Changing a nanobody against phosphoribosyl-ATP pyrophosphatase

Our target is phosphoribosyl-ATP pyrophosphatase from Methanomicrobiales: MTDAKVFDELWQVICERAASESLEKSYVRHLLFHEKGIDKSLEKVGEEAVEFILAAKNGVSEKTVGEAADLIFHMMVALKAADVDFDLVEEELAVRRAGMHLHD

Our starting nanobody, numbered sequentially along its chain, is: QVQLQESGGGLVQPGGSLRLSCAASGRTFSHYLMSWFRQAPGKEREFVAVATKGNRDTFYADSVQGRFTVSRDDAKNTVYLQMNSLKPEDTAVYYCAISRPYNLGDEADYWGQGTQVTVSS

Structure prediction before any mutation:
Amino acid sequence: MTDAKVFDELWQVICERAASESLEKSYVRHLLFHEKGIDKSLEKVGEEAVEFILAAKNGVSEKTVGEAADLIFHMMVALKAADVDFDLVEEELAVRRAGMHLHD
Amino acid sequence: QVQLQESGGGLVQPGGSLRLSCAASGRTFSHYLMSWFRQAPGKEREFVAVATKGNRDTFYADSVQGRFTVSRDDAKNTVYLQMNSLKPEDTAVYYCAISRPYNLGDEADYWGQGTQVTVSS
């Protein structure tokens, strides 16, 4: 059995939380069902992008990794808010890779 | 080894205030959610408040909105709960919890031992 990709696992969690019938709060649901609508998720993407830029510019590797992970997570939530499947992003990158035809 | 240590609980009169603290040790949790839950006798544990890194977002259960304030000090690896305008209904054991961003709720990664808050005349 091969290991599942971490991004596919994270996307599955985001989708499960979005569809949850439970009344318990989650950060994903806080973002998706915020009174600002999709603007909340988009705002977080911008915020985390700035934090990632600052961390990378300051040369702090551990902080840069953390902010990159936060940025990726919030982008995935924003895709969910926009009703866009993350698999489409992966497929687009796969198409671009196949078009390069590098050593395959 | 991760440990969460709550403090600040006690007995207070209705309308009073308390400030809870929860210090985490063993590792840093800057990219985790830090949250508070509570459990009254005979009831299920319920969400109270959560703060994300740097207090970039906070949100609350409806029952405490406007009365409680959650905040965190990432340098001290500590989350706080300022409780104002306390009511007898707020009587419970209060737990701090730390979770990965997608696991807020009943699957927190770490839990404290709890601190008793009692609101009575």

All structures here, and all verdicts on whether a change helps binding, come from computation rather than measurement.

Round 1. We begin in the binder's CDR3 loop with R100->A + Y102->W. R100 has no steady partner, while Y102 lies against target L10 and V13 and makes a backbone hydrogen bond with target R17. Introduce the pair and what you get is a predicted improvement in binding, so this becomes the current lead. W102 keeps those contacts and adds target F73, and A100 stays out of contact. Elsewhere, binder K53 gains salt bridges to target E48 and D70, binder D62 gains one to target K25, and binder R56 loses one to target E67. The larger ring plausibly covers the hydrophobic patch better, but we cannot separate the two changes.

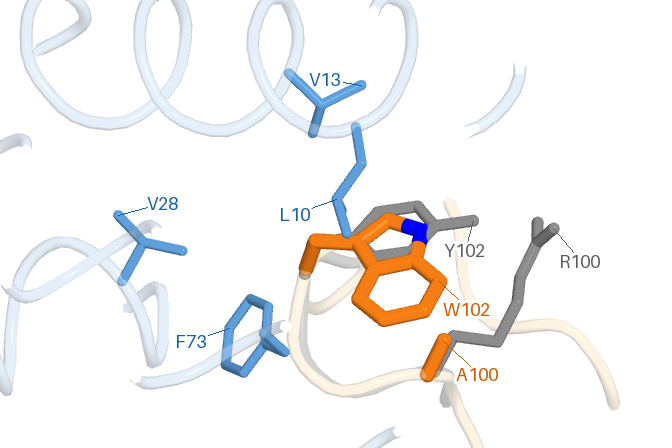
R100->A + Y102->W, with old side chains in gray, new ones in orange, and target L10, V13, V28 and F73 in blue. In every panel, a dashed line is a polar contact in that particular model; only those that persist from model to model count as bonds in the text.

Round 2. S99->T adds a methyl group to a CDR3 residue with no lasting target contact. Given this change, the binder is predicted to bind worse than the current lead. Threonine finds no partner either, so the contacts do not explain the loss.

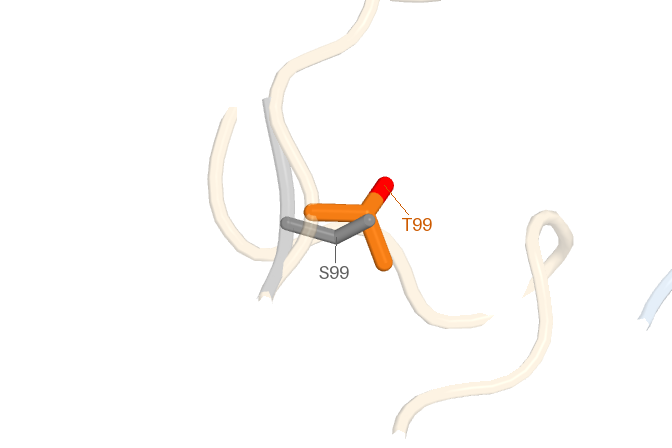
S99->T, with no target residue near enough to draw.

Round 3. Next is L33->R + E107->I. L33, in CDR1, rests against target Y27, and E107, in CDR3, forms a salt bridge with target R17. The model's output is severely impaired binding. This variant cannot be placed reliably on the target, so its contacts are unknown. Putting charge at a hydrophobic contact could be costly, as could removing the salt bridge.

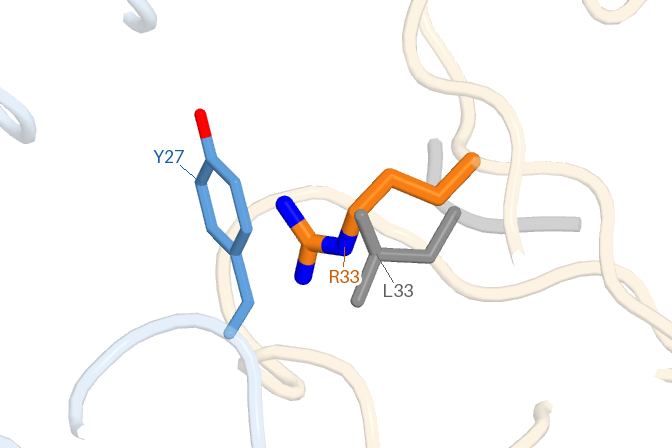
L33->R beside target Y27.

Round 4. Now take F59->L + G105->L. F59, in CDR2, touches target K25, Y27 and H30, while G105, in CDR3, has no regular partner. The short version: better predicted binding, and both changes join the current lead. L59 keeps only H30, but L105 lies against target K25, and their backbones form a hydrogen bond. Binder L104 also reaches K25 and binder D57 hydrogen-bonds to target Y27, although binder D62 loses its salt bridge. A closer grip on this target loop may outweigh what is given up.

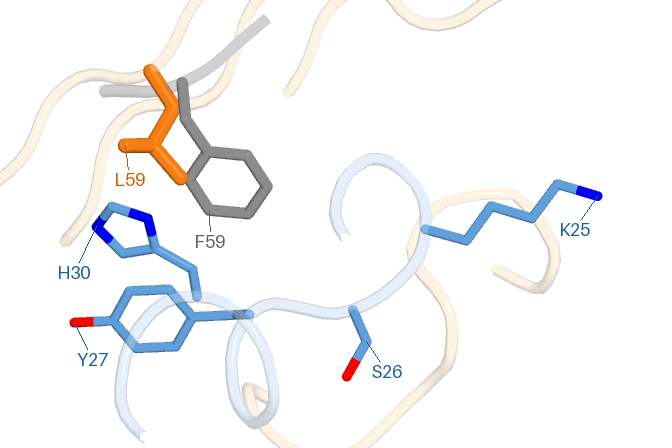
F59->L with target K25, S26, Y27 and H30.

Round 5. L33->I + W102->Y alters the leucine against target Y27 and reverts the tryptophan against target L10, V13 and F73. With these installed, the binder is predicted to prove far inferior to the current lead. I33 only grazes Y27, whereas Y102 retains all the tryptophan's partners. Branching next to the backbone may fit poorly at 33, and the smaller ring may also contribute.

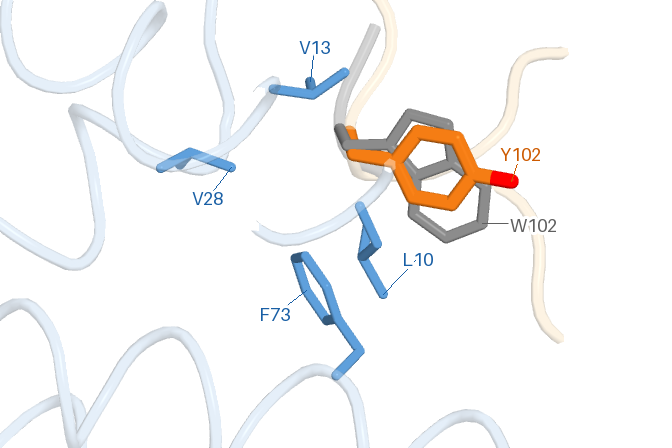
W102->Y with target L10, V13, V28 and F73.

Round 6. R56->L replaces a CDR2 arginine that lies along target E51 and forms a salt bridge with it. Introduce leucine and you get a decline in computed binding. L56 merely brushes target K44 and E47, and binder L104 loses touch with target K25. This acidic stretch of helix seems to prefer a long, positive side chain.

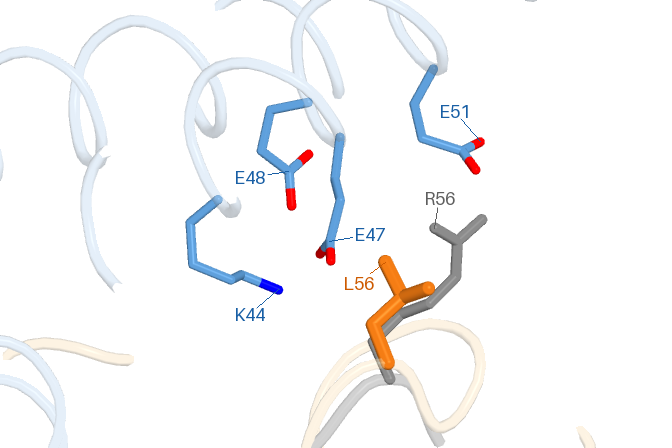
R56->L near target K44, E47, E48 and E51.

Round 7. Back in CDR3, we have P101->A + N103->I. P101 sits against target Y27 and F73, and N103 skims target R17 and K25. If the binder is given both, it is expected to bind much worse. A101 still meets both rings, I103 has no stable contact, and binder L104 slips off target K25. Proline's rigidity may help shape the loop, though the change at 103 could also be responsible.

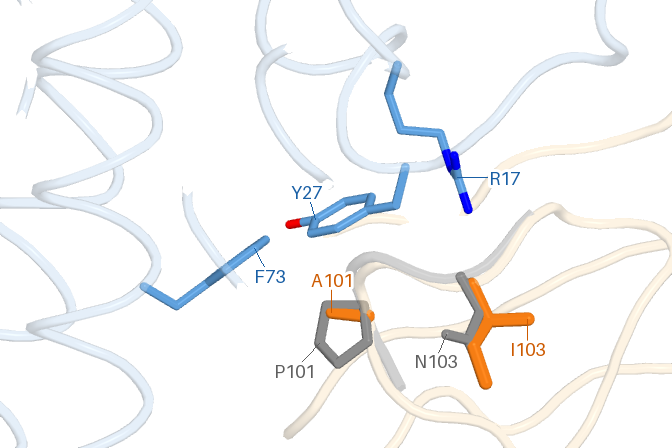
P101->A + N103->I with target R17, Y27 and F73.

Round 8. Consider D57->E + P101->R. D57, in CDR2, hydrogen-bonds to target Y27 and pairs with target K40 and K44, while P101 touches target Y27 and F73. The model reports greatly impaired binding. E57 keeps the K40 bridge and hydrogen-bonds to target H30, but loses the K44 bridge and the hydrogen bond to Y27. R101 keeps both rings, adding salt bridges to target E48 and D70 and a hydrogen bond to target H74. Extra contacts need not mean a better fit: these longer side chains may crowd the interface.

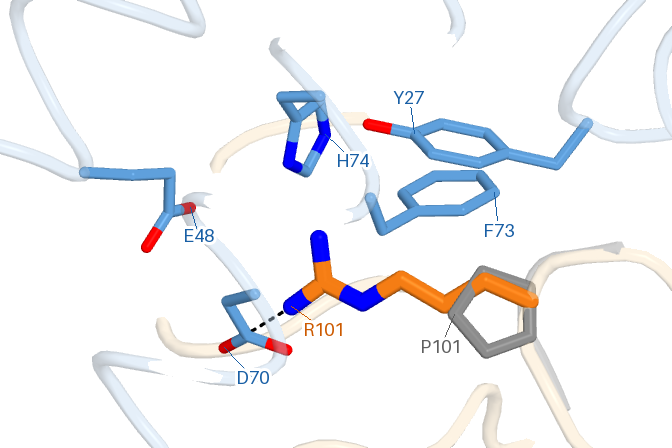
P101->R among target Y27, E48, D70, F73 and H74.

Round 9. R56->Y + L105->I changes the arginine paired with target E51 and the leucine holding target K25. Computed against the current lead, the outcome is strongly negative for binding. I105 preserves the leucine's contacts, but Y56 makes only glancing contact with target K44 and E47, and binder D57 loses its bridge to K44. Lost charge pairing is a likely cause, consistent with round 6.

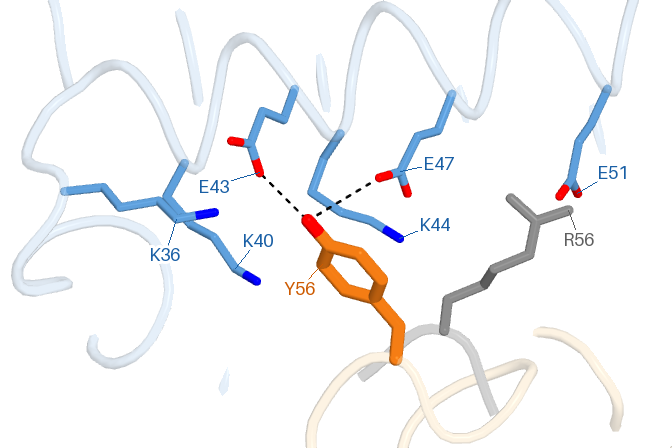
R56->Y with target K40, K44, E47 and E51 among the surrounding residues.

Round 10. K53->E + R56->K falls entirely in CDR2. K53 forms salt bridges with target E48, E67 and D70, and R56 with target E51. With the pair installed, we expect an inferior binder. K56 still bridges to E51 and also pairs with target E47, but E53 now faces the negative charges of E67 and D70. That switch from attraction to repulsion probably accounts for the decline.

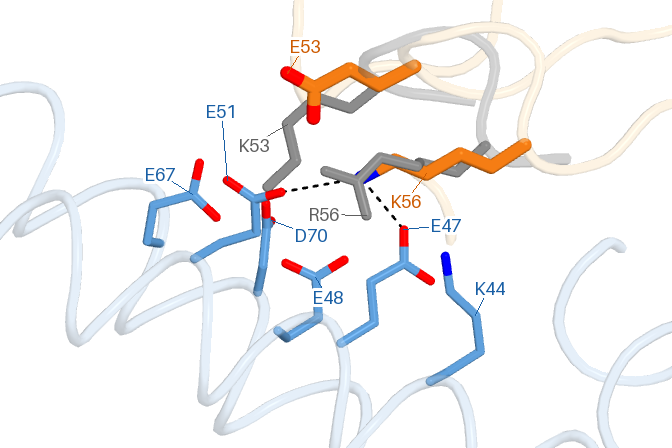
K53->E + R56->K with target K44, E47, E48, E51, E67 and D70.

Round 11. H31->Q takes us to CDR1, where histidine lies against target G66, E67 and D70 and hydrogen-bonds to D70. Introduce glutamine and what you get is weaker predicted binding. Q31 still touches G66 and D70, but its hydrogen bond moves to E67. The flat ring may suit this helix surface better than a flexible amide does.

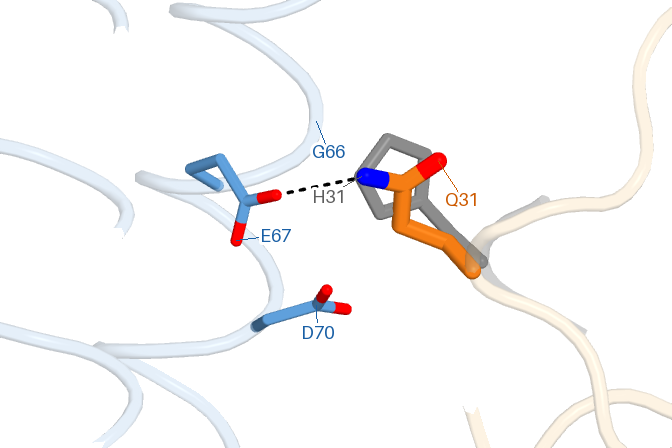
H31->Q beside target G66, E67 and D70.

Round 12. Next door, S30->I replaces a serine that makes no sustained contact with the target. Given isoleucine, the binder is predicted to bind better, and the change is carried into the current lead. I30 has no steady partner either, so contacts offer no explanation. An effect on the shape of CDR1 is only a guess.

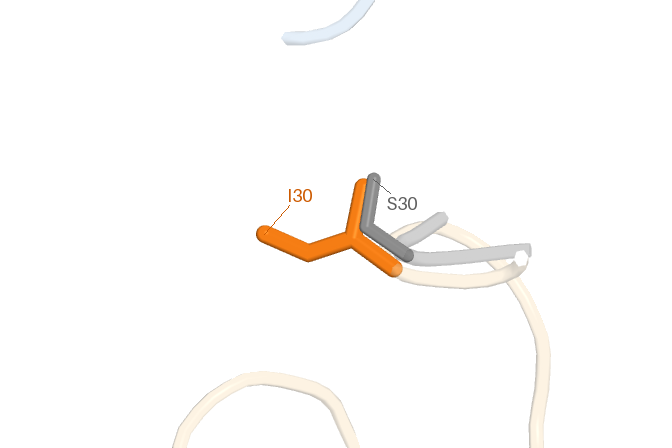
S30->I, with no target residue within drawing distance.

Round 13. L33->K + P101->E changes two neighbors of target Y27, the proline also touching target F73. Model output for this pair: heavily impaired binding. Both new side chains keep those contacts, but E101 sits near the like charge of target D70, and binder R56 is now close to target K44. Repulsion may add to the cost of holding charged groups against aromatic rings.

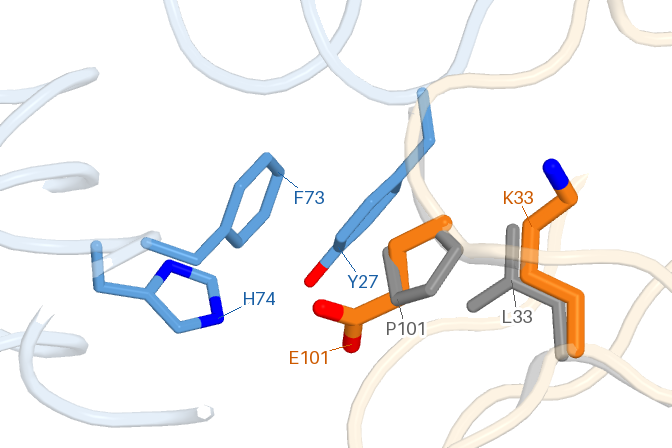
L33->K + P101->E with target Y27, F73 and H74.

Round 14. Now we try W102->F + L104->F in CDR3. W102 covers target L10, V13 and F73, and L104 leans on target R17. In short, predicted binding is worse. F102 keeps L10 and the backbone hydrogen bond with R17 but loses V13 and F73, while F104 spreads across target R17, S20, K25 and S26. The wider reach at 104 apparently fails to offset poorer coverage of the hydrophobic patch.

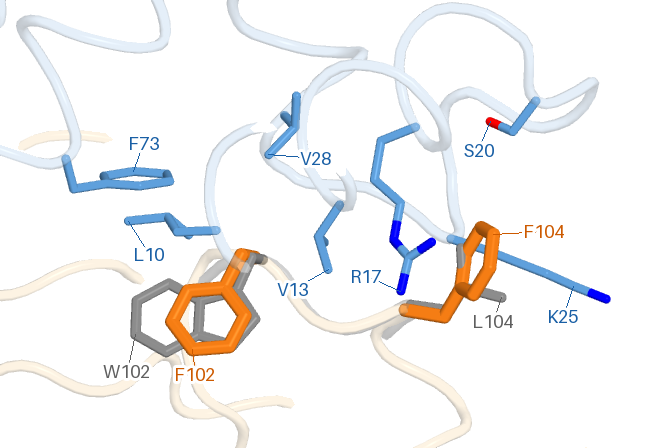
W102->F + L104->F with target L10, V13, R17, S20, K25 and F73.

Round 15. N103->G removes a CDR3 side chain that only just reaches target R17. Computed against the current lead, the outcome is about flat for binding, so asparagine stays. G103 lightly brushes target R17, K25 and S26, and the binder's framework residue F47 picks up target E24. The asparagine side chain seems to contribute little.

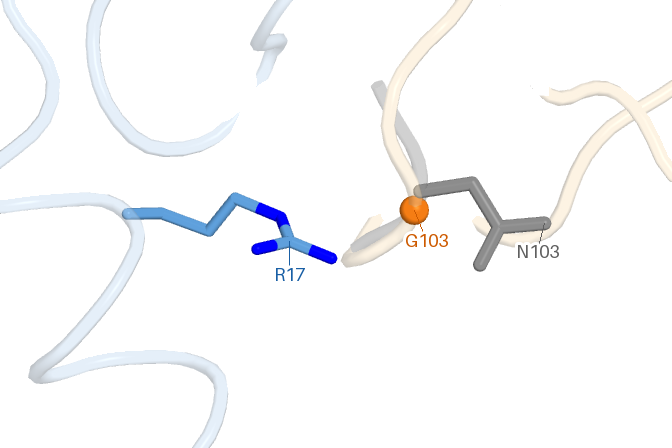
N103->G near target R17.

Round 16. D57->N + L105->I alters the aspartate engaging target Y27, K40 and K44, and the leucine against target K25. With both installed, the binder is predicted to be far inferior. No trustworthy bound arrangement emerges, so we cannot read off new contacts. Neutral asparagine cannot form salt bridges with the lysines, which makes it a suspect, but isoleucine at 105 was also present in round 9 and may share the blame.

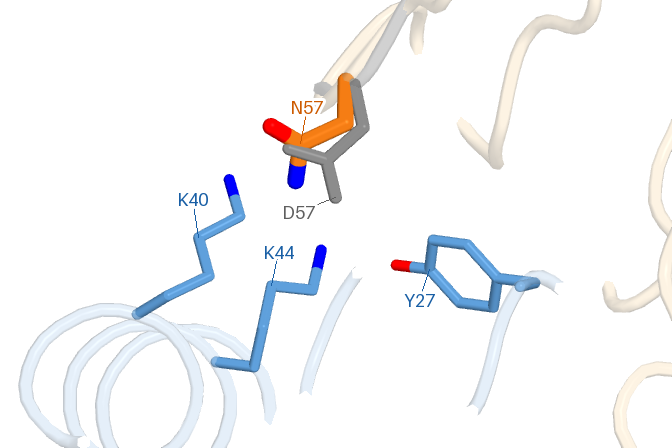
D57->N, laid onto the earlier design's pose, with target Y27, K40 and K44.

Round 17. P101->W stands alone, at the position against target Y27 and F73. Introduce tryptophan and you get a decline in modelled binding. W101 keeps both rings and adds target D70 and H74, while binder R56 loses a salt bridge it makes with target E47 in the current lead. Since small, charged and bulky replacements all appear in poorer designs, proline's constrained backbone may be what matters.

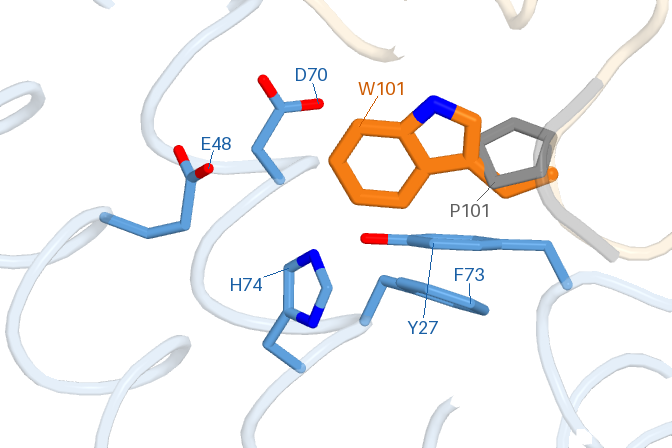
P101->W among target Y27, E48, D70, F73 and H74.

Round 18. L33->M revisits the leucine resting on target Y27. If the binder is given methionine, it is expected to bind about the same, and the current lead stands. M33 maintains the Y27 contact, and binder L105 gains one with target S26. An uncharged, hydrophobic side chain that reaches the ring appears sufficient.

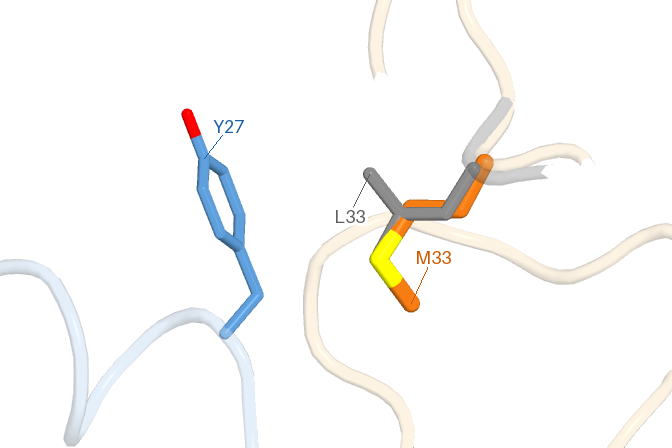
L33->M beside target Y27.

The best design overall comes from round 12 and carries S30->I + F59->L + R100->A + Y102->W + G105->L. It is predicted to bind far better than the start, with a confidently modelled interface.

Its sequence is: QVQLQESGGGLVQPGGSLRLSCAASGRTFIHYLMSWFRQAPGKEREFVAVATKGNRDTLYADSVQGRFTVSRDDAKNTVYLQMNSLKPEDTAVYYCAISAPWNLLDEADYWGQGTQVTVSS

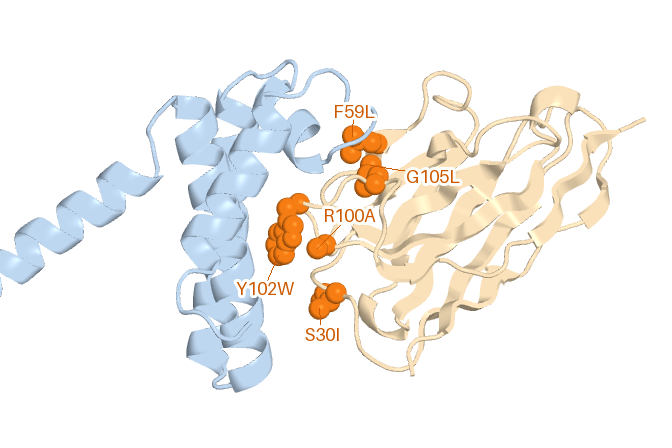
The final complex, with the target pale blue, the binder pale orange, and side chains that differ from the start as orange spheres.

So what does this target want? The predictions favor hydrophobic coverage: tryptophan at binder position 102 over target L10, V13 and F73, proline at 101 against target Y27 and F73, and leucine or methionine at 33 against Y27. Leucines at binder positions 59 and 105, adopted together, meet target H30 and K25 respectively. Isoleucine at binder position 30 is favored for reasons the contacts leave open.

They also favor matched polar groups. Binder K53 faces target E48, E67 and D70, binder R56 faces target E47 and E51, and binder D57 pairs with target K40 and K44. Binder H31 supplies a ring and a hydrogen bond to target D70.

On the binder, the predictions argue against threonine at 99, glutamine at 31, losing the positive charge at 56 and replacing the proline at 101. Less certainly, because those changes come in pairs, they disfavor charge or isoleucine at 33, an acid at 53, a longer or neutral residue at 57, and a smaller ring at 102.